# Recognition of an EthD domain by a nanobody

The target is an EthD domain-containing protein from Gammaproteobacteria, and the sequence studied may be one domain of a larger chain.

Target sequence: MMKLICIVKRLPELSYEEFLDHWCYQHADLIKKYADVLGINRYVQSQSIESREIQSQMTSLRNMTDFDFDGIAELWYPSLEIHLNSRNTLEGAQALEEIIADEKRFIDLSRSRMWYSCEYTVL

The site is a mostly helical stretch from Leu84 to Ile100, with Thr89 in a loop. It mixes nonpolar side chains, such as Leu90, Ala93 and Leu96, with polar and charged ones, such as Arg87, Asn88 and Glu97. The binder is a nanobody of 113 residues, numbered sequentially along the chain rather than by an antibody convention.

Starting nanobody: DVQLQASGGGSVQAGGSLRLSCVASQNVFSTNVSGWYRQVPGSQRERVALIGNDGTRYAGSVEGRFTISRDNAKNSIYLQMNNLKPEDSAVYYCRAFGLAGYWGQGTQVTVSS

Backbone model:
């Protein structure tokens, strides 16, 4: 099982509510539409729990620097091979282009990050 | 590193034809979806044509006029462009998908009325 983790920063001209509206409806519907074509087993959107005091205590204890983002998306694939092969089909290439075009409508990609990961369950 | 080199652009009158070529430094077209994109200054690159093992796809604006093809022995893809229109004027880029995704540097096509 392979997971793609995305840290998402919204476009500077959008409010947080405008970002969530696009993300949770329009973008989520697009992911659902192409989930089979792209080999996506599971898709999860995580929003920050808003509490400045609790957040500040946690980060101060560890001397953390700020990292400004608006949410995390997680996408599960059966394997890296299935992920790569799904994009390397005519349907998958077109699906990926539509998803990236939609990302540009609400995500500041230059301030966002993506990486592949493997899960190791400890508990 | 894979390099893609696009060529064959130029100036032509409306109704004319051009053939674009894209040569890869490695064998990437036989196993990857590949194709042609175009860009007018100030716009995003748009898909023109794709080719893969399962067939071809075309943008609606070029269907019937453009034909993509592949020659795996020469590590090359081609775009035959017939009945060219002024709105086809753009920089044309070739692309191969694969792990990193690869782009050529582009070739200018200019169609005058």
């Amino acid at each position: 099982m392979m997971k793609l983790i995305c840290i998402v920063k919204r476009l500077p001209e959008l409010s947080y509510e405008e970002f969530l509206d696009h993300w949770c409806y329009q973008h989520a519907d697009l992911i659902k539409k192409y989930a089979d074509v792209l080999g996506i087993n599971r898709y999860v959107q995580s929003q920050s729990i808003e509490s400045r005091e609790i957040q500040s205590q946690m980060t101060s204890l560890r001397n953390m620097t700020d990292f400004d983002f608006d949410g995390i998306a997680e996408l599960w694939y059966p394997s890296l091979e299935i992920h790569l092969n799904s994009r390397n089909t005519l349907e998958g290439a077109q699906a990926l282009e539509e998803i990236i075009a939609d990302e540009k409508r609400f995500i500041d990609l230059s301030r966002s990050r993506m990486w592949y990961s493997c899960e190791y369950t400890v508990l | 590193d894979v390099q893609l080199q696009a060529s064959g652009g130029g100036s032509v009158q409306a109704g004319g034809s051009l053939r674009l070529s894209c040569v890869a430094s490695q064998n990437v077209f036989s196993t990857n979806v590949s194709g042609w994109y175009r860009q007018v200054p100030g716009s995003q690159r748009e898909r023109v044509a794709l080719i893969g093992n399962d067939g071809t796809r075309y943008a609606g604006s070029v269907e019937g006029r453009f034909t993509i093809s592949r020659d795996n022995a020469k590590n090359s893809i081609y775009l035959q462009m017939n009945n060219l229109k002024p709105e086809d004027s753009a920089v044309y880029y070739c692309r191969a998908f694969g792990l990193a995704g690869y782009w050529g540097q582009g070739t200018q096509v200019t169609v005058s009325s």

All structures and binding effects described here are computed predictions, not experimental observations.

At the outset, the nanobody's CDR1 residues Thr31, Asn32 and Val33 hydrogen-bond to target Asn88. In CDR2, Leu50, Asp54 and Arg57 rest against target Leu90. In CDR3, Phe97 meets target Ala93 and Leu99 meets target Leu84. Nanobody Tyr37, Arg47 and Arg95 surround target Glu97. Each step mutates the current lead, the best design so far, and is compared with it.

## 1. Val33Thr/Leu99Met

This pair is predicted to destabilize the complex. In the lead, Val33 lies against target Asn88 and Thr89, and Leu99 against target Leu84. Threonine trades a methyl group for a hydroxyl, while methionine is more flexible than leucine. Either could loosen nonpolar packing, but the mutant has no reliable pose to show which. The starting design remains the lead.

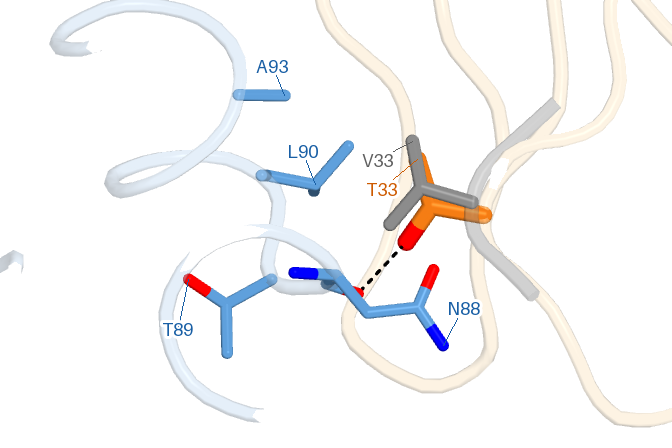
Val33Thr beside target Asn88, Thr89, Leu90 and Ala93, with the old side chain gray, the new one orange and target residues blue. Here and below, any dashes link polar atoms that lie close in one sampled model; the text counts only contacts that most of the models share.

## 2. Thr31Lys

Predicted affinity is essentially unchanged, and the mutation is not kept. Thr31 of CDR1 bonds to target Asn88 through its backbone, which lysine could also do. That may explain the tolerance, although the mutant's placement is uncertain.

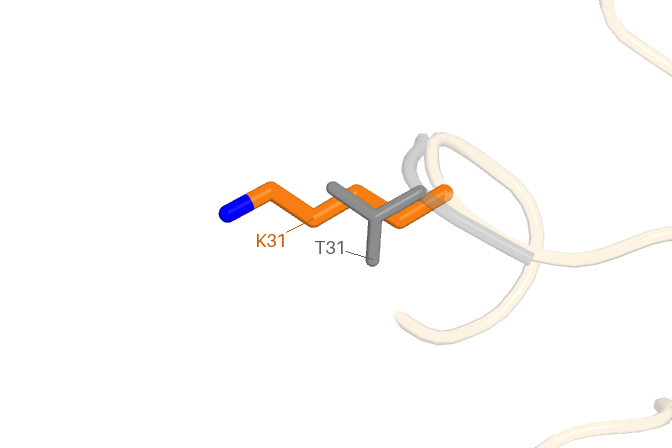
Thr31Lys, with no target residue near enough to be drawn.

## 3. Thr31Lys/Leu99Ile

Together these mutations leave predicted affinity about where it was. Isoleucine preserves the size and nonpolar character of the leucine that touches target Leu84, moving only its branch point. No dependable pose emerges to show its contacts, and the lead stays.

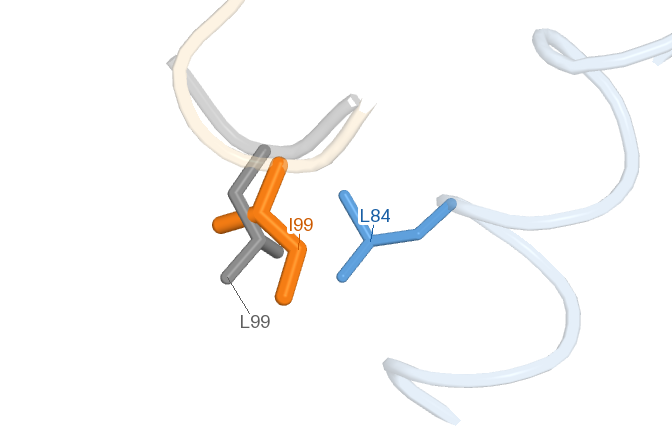
Leu99Ile with target Leu84.

## 4. Gly98Met

Predicted affinity decreases, so glycine is retained. Gly98 in CDR3 only grazes target Asn88. A long side chain here might crowd the interface or restrict the loop's backbone, but the mutant's pose is too uncertain to confirm either.

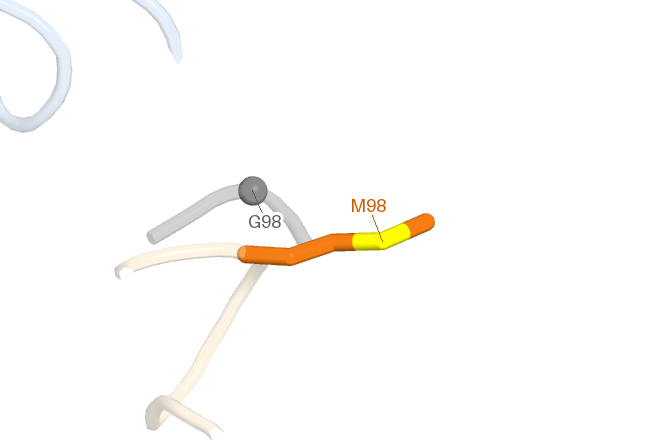
Gly98Met, with no target residue within drawing range.

## 5. Gly101Glu

This CDR3 mutation is predicted to stabilize the complex greatly, and it gives the new lead. Neither glycine nor glutamate at position 101 makes a lasting target contact, yet the interface rearranges. The hydrogen bonds from nanobody Thr31, Asn32 and Val33 to target Asn88 give way to one from the Ser30 backbone, and Val33 extends its packing to target Leu90 and Ala93.

The effect therefore seems indirect. Glutamate may limit the flexibility of CDR3 or alter the local charge, favoring a different seating on the target. The contacts do not settle the mechanism.

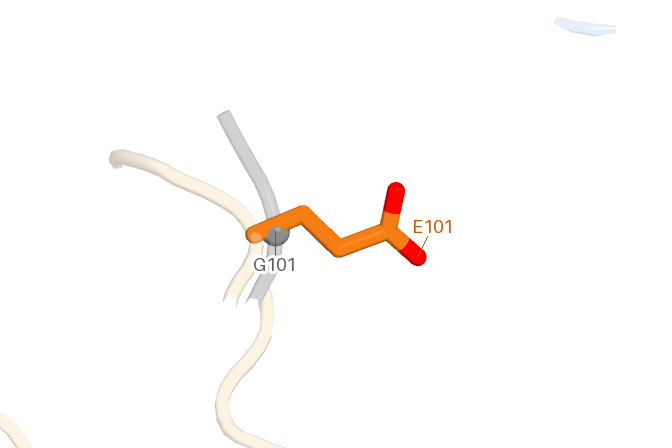
Gly101Glu, with the old binder laid onto the new pose and no target residue close enough to show.

## 6. Gly98Thr

Predicted affinity decreases sharply. In the current lead, Gly98 lies just within reach of target Arg87 and Leu96, whereas threonine finds no steady partner. Nanobody Ser30 and Asn53 lose their backbone bonds to target Asn88, and Leu50 leaves target Leu90. Bonds from the starting design return through Thr31, Val33 and Tyr37, suggesting that the branched side chain pushes the nanobody toward its earlier arrangement. The mutation is discarded.

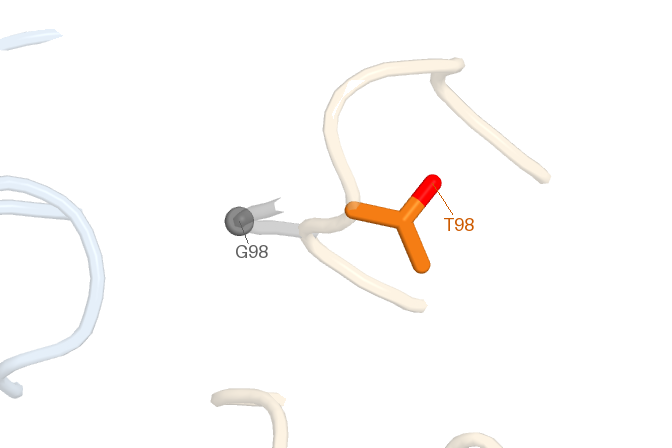
Gly98Thr, with the old binder superposed on the new pose and no target residue in range.

## 7. Val33Asn/Gly98Ser

The double mutation is predicted to destabilize the complex and is dropped. Asn33 bonds to the backbone of target Thr89, but of valine's packing against target Asn88, Thr89, Leu90 and Ala93, it keeps only Ala93. Ser98 bonds to target Asn88, where Thr31 replaces Ser30 as a backbone partner. The new polar contacts apparently do not repay the lost packing or the lost glycine, whose costs cannot be separated here.

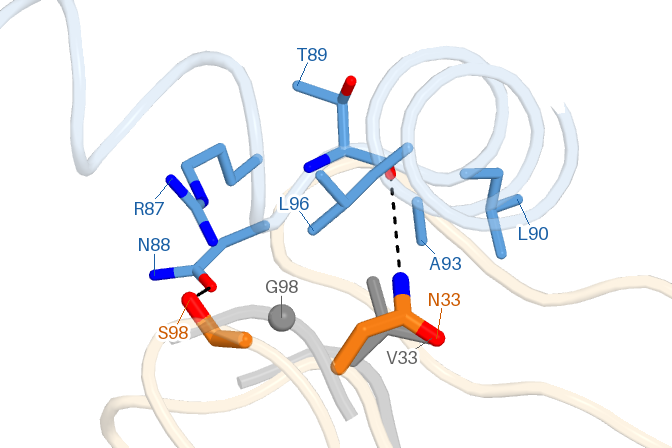
Val33Asn/Gly98Ser among target Arg87, Asn88, Thr89, Leu90, Ala93 and Leu96.

## 8. Ser30Gly

Predicted affinity falls, and the lead keeps Ser30. Its backbone bond to target Asn88 disappears, even though glycine has the same backbone groups. Nanobody Asn53 also releases Asn88 and Phe97 loses target Leu96, while the earlier bonds of Thr31, Val33 and Tyr37 reappear. Glycine's extra freedom probably makes CDR1 less able to hold the lead's geometry.

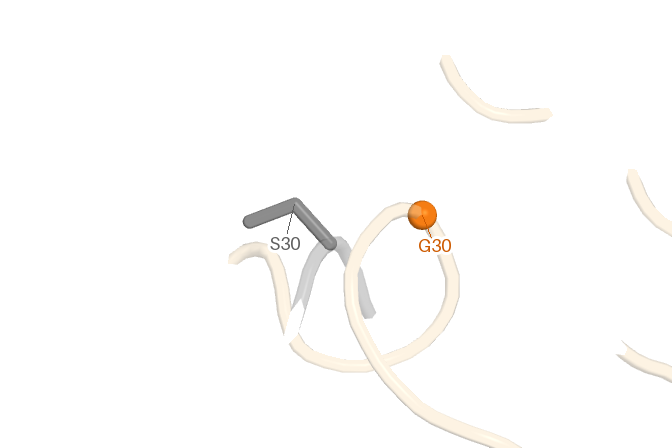
Ser30Gly, with no target residue near enough to appear.

## 9. Thr31Lys/Leu99Ile

On the Glu101 background, this pair increases predicted affinity and becomes the current lead. Lys31, like threonine, only brushes target Arg87 and Asn88. Ile99 keeps the contact with target Leu84 and adds Arg87, whose hydrocarbon stem can serve as a packing surface. The contacts point toward isoleucine, but neither mutation is tested alone on this background. The same pair was neutral in step 3, so its value appears to depend on how the nanobody is seated.

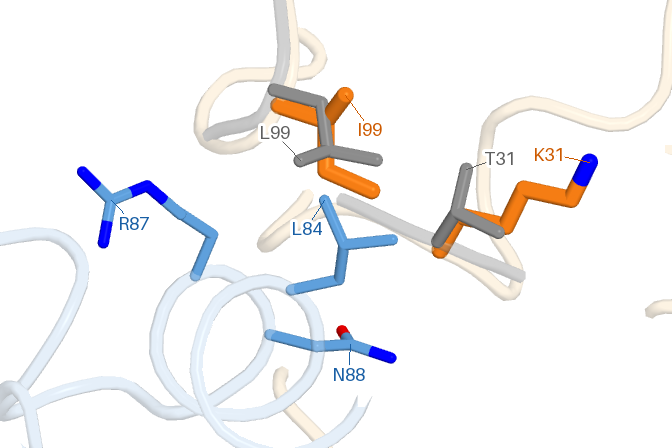
Leu99Ile and Thr31Lys with target Leu84, Arg87 and Asn88.

## 10. Arg57Tyr/Ile99Phe

These aromatic replacements are predicted to destabilize the complex. In CDR2, Tyr57 scarcely reaches the target Leu90 that arginine lay against. In CDR3, Phe99 keeps target Leu84 but exchanges Arg87 for Tyr116. New hydrogen bonds, from nanobody Asn32 to target Asn88 and from nanobody Arg47 to target Gln94, bring no net benefit. This step alone cannot assign the loss to either ring, and neither is kept.

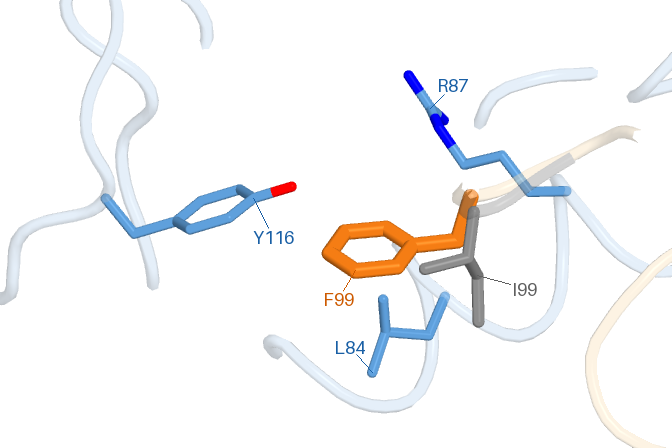
Ile99Phe with target Leu84, Arg87 and Tyr116.

## 11. Val33Phe

Predicted affinity decreases, so valine stays. Phe33 touches the same target residues, Asn88, Thr89, Leu90 and Ala93, and adds a backbone bond to Asn88. Nanobody Phe97 gains target Ile100, but Leu50 loses target Leu90. The larger ring may wedge neighboring surfaces apart, so that added contacts come with a poorer fit.

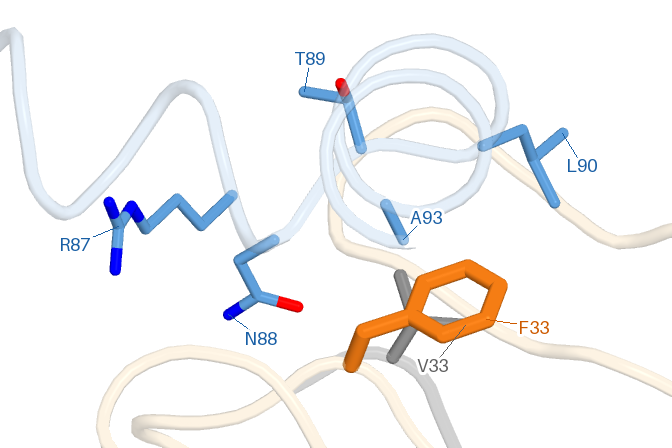
Val33Phe against target Arg87, Asn88, Thr89, Leu90 and Ala93.

## 12. Gly98Gln

Glutamine is predicted to destabilize the complex severely and is rejected. Glycine sits at the edge of contact with target Arg87 and Leu96, while the mutant cannot be placed with confidence. With methionine and threonine also unfavorable, the difficulty seems to be having a side chain here at all, whatever its polarity.

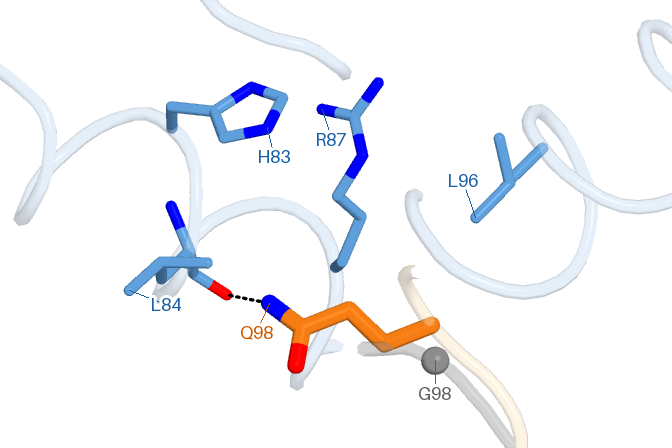
Gly98Gln near target His83, Leu84, Arg87 and Leu96.

## 13. Arg57Tyr

On its own, this mutation has no appreciable effect on predicted affinity, and the lead is unchanged. Packing of position 57 against target Leu90 fades, while nanobody Arg47 gains a hydrogen bond to target Gln94. These changes may offset each other, or both may be minor. The result implicates Phe99 in the loss at step 10, perhaps because a rigid ring fits poorly beside target Leu84 and Arg87.

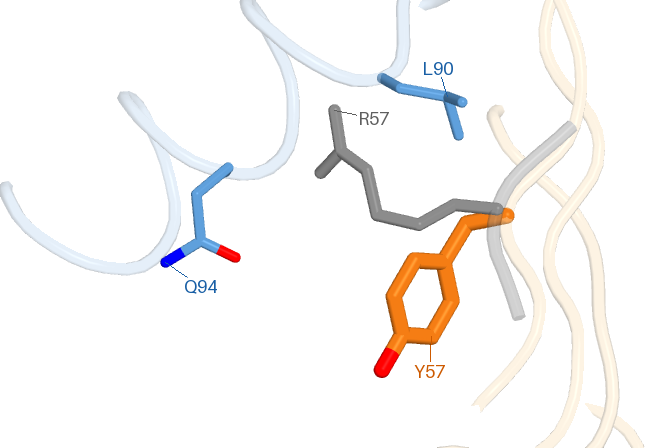
Arg57Tyr with target Leu90 and Gln94.

## 14. Gly98Tyr/Ile99Val

A large decrease in predicted affinity rules out this pair. Tyr98 only skims target Leu84, and the shorter Val99 holds neither Leu84 nor Arg87. Nanobody Ser30 and Asn53 release target Asn88, while Tyr37 and Arg47 engage target Glu97 and Gln94, respectively. The shift resembles that caused by Gly98Thr, although shortening residue 99 may also contribute.

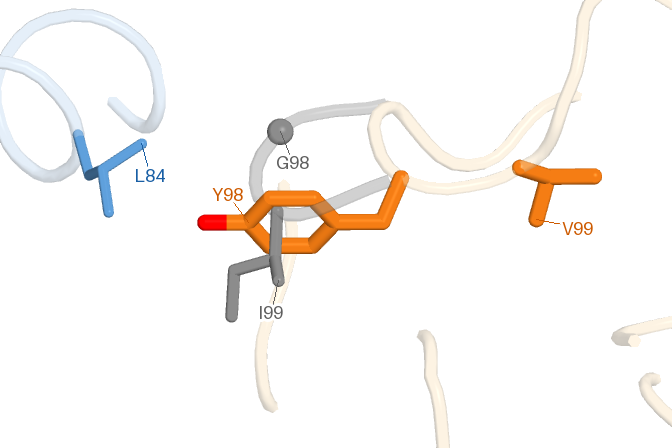
Ile99Val and Gly98Tyr near target Leu84, with the old binder laid onto the new pose.

## 15. Phe97Met

The complex is predicted to be strongly destabilized, and the lead keeps Phe97. This CDR3 ring spans target Ala93, Leu96 and Glu97, whereas methionine retains only Glu97. Both side chains are hydrophobic, so the broad, flat shape of phenylalanine is probably what suits this face of the helix.

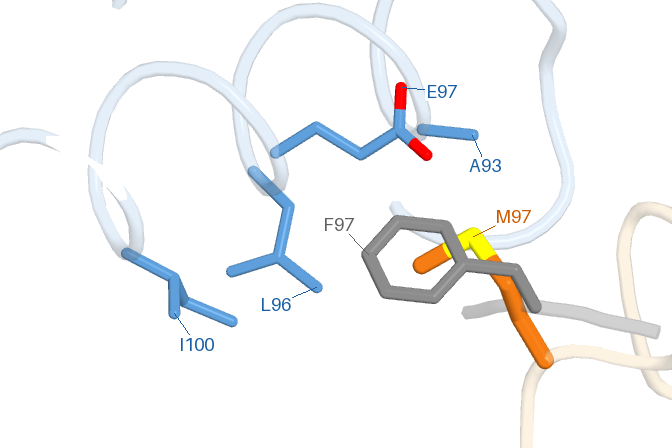
Phe97Met facing target Ala93, Leu96, Glu97 and Ile100.

## 16. Asn32Thr/Asp54Gly

Predicted affinity drops steeply, and both mutations are set aside. Asp54 in CDR2 lies against target Thr89 and Leu90 and hydrogen-bonds to the Leu90 backbone; glycine does none of this. In CDR1, Thr32 turns a marginal contact into a backbone bond with target Asn88, but Ser30 loses its own. Removing aspartate is the more plausible cause, though it is not isolated.

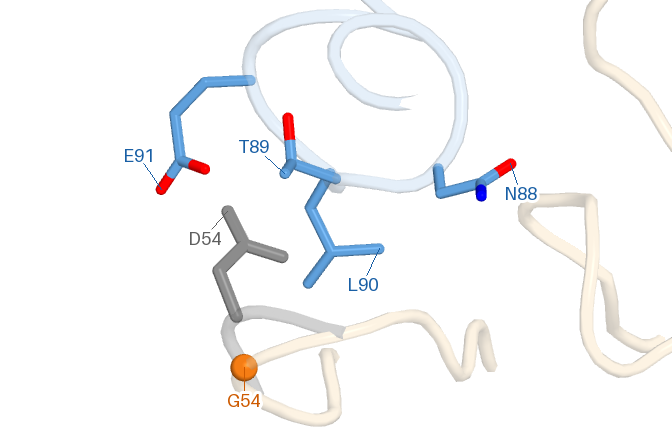
Asp54Gly beside target Asn88, Thr89, Leu90 and Glu91.

## 17. Ile99Arg

Predicted affinity holds roughly level, so Ile99 remains. Arginine touches the same target residues, Leu84 and Arg87, and nanobody Asp54 gains a bond to the backbone of target Glu91. The flexible hydrocarbon stem of arginine can presumably stand in for isoleucine while its charged tip points toward solvent.

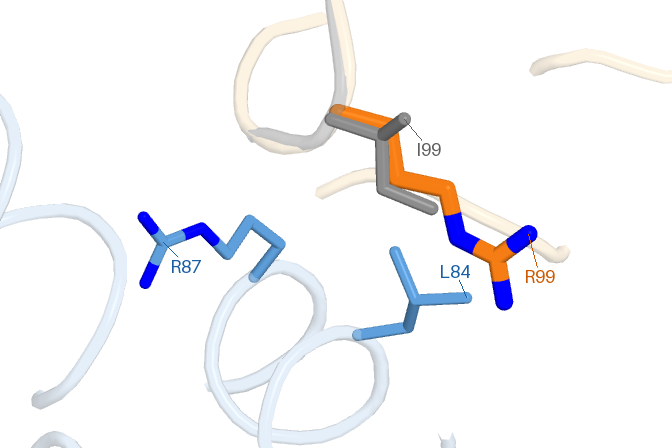
Ile99Arg with target Leu84 and Arg87.

## 18. Phe97Ile

Isoleucine is predicted to destabilize the complex greatly and is not adopted. The lead's ring covers target Ala93, Leu96 and Glu97, but the mutant yields no trustworthy pose. As with methionine, a smaller aliphatic side chain seems unable to replace the aromatic surface.

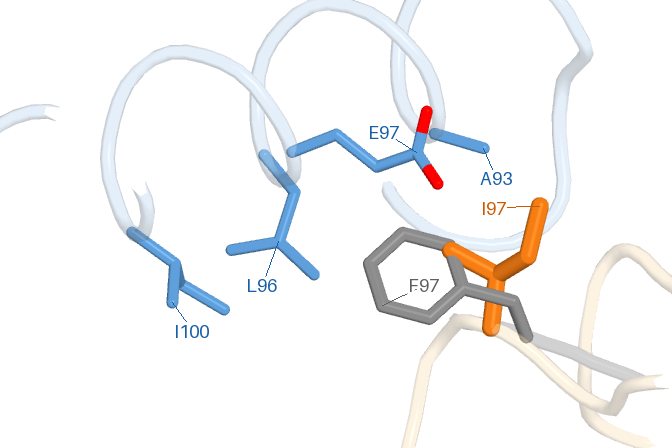
Phe97Ile opposite target Ala93, Leu96, Glu97 and Ile100.

## What the target asks of a binder

The best design is the lead from step 9, carrying Thr31Lys/Leu99Ile/Gly101Glu. Its interface is modelled with confidence, and its predicted affinity is far higher than that of the starting nanobody.

Final nanobody: DVQLQASGGGSVQAGGSLRLSCVASQNVFSKNVSGWYRQVPGSQRERVALIGNDGTRYAGSVEGRFTISRDNAKNSIYLQMNNLKPEDSAVYYCRAFGIAEYWGQGTQVTVSS

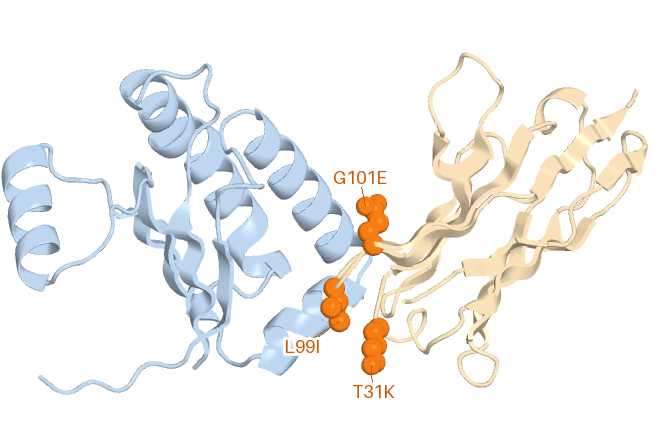
The whole final complex, with the target pale blue, the binder pale orange and the side chains that differ from the start as orange spheres.

The predictions favor close packing along the target's helical face. Nanobody Phe97 supplies a broad ring over target Ala93, Leu96 and Glu97, and compact, nonpolar Val33 fits against target Asn88, Thr89, Leu90 and Ala93. Position 99 is best served by enough aliphatic length to meet target Leu84 and Arg87, as isoleucine or arginine provides.

Polar contacts frame this core. Nanobody Ser30 and Asn53 hold target Asn88, Asp54 bonds to the backbone of target Leu90, and Arg95 forms a salt bridge with target Glu97. Glu101 is strongly favored despite making no steady contact, while positions 31 and 57 tolerate the replacements tried.

The predictions disfavor any tested side chain in place of Gly98, aliphatic substitutes for Phe97, a bulky ring at position 33 and probably at 99, and glycine at position 30 and probably at 54. Above all, they caution against gaining a hydrogen bond at the expense of the arrangement around target Asn88 and Leu90.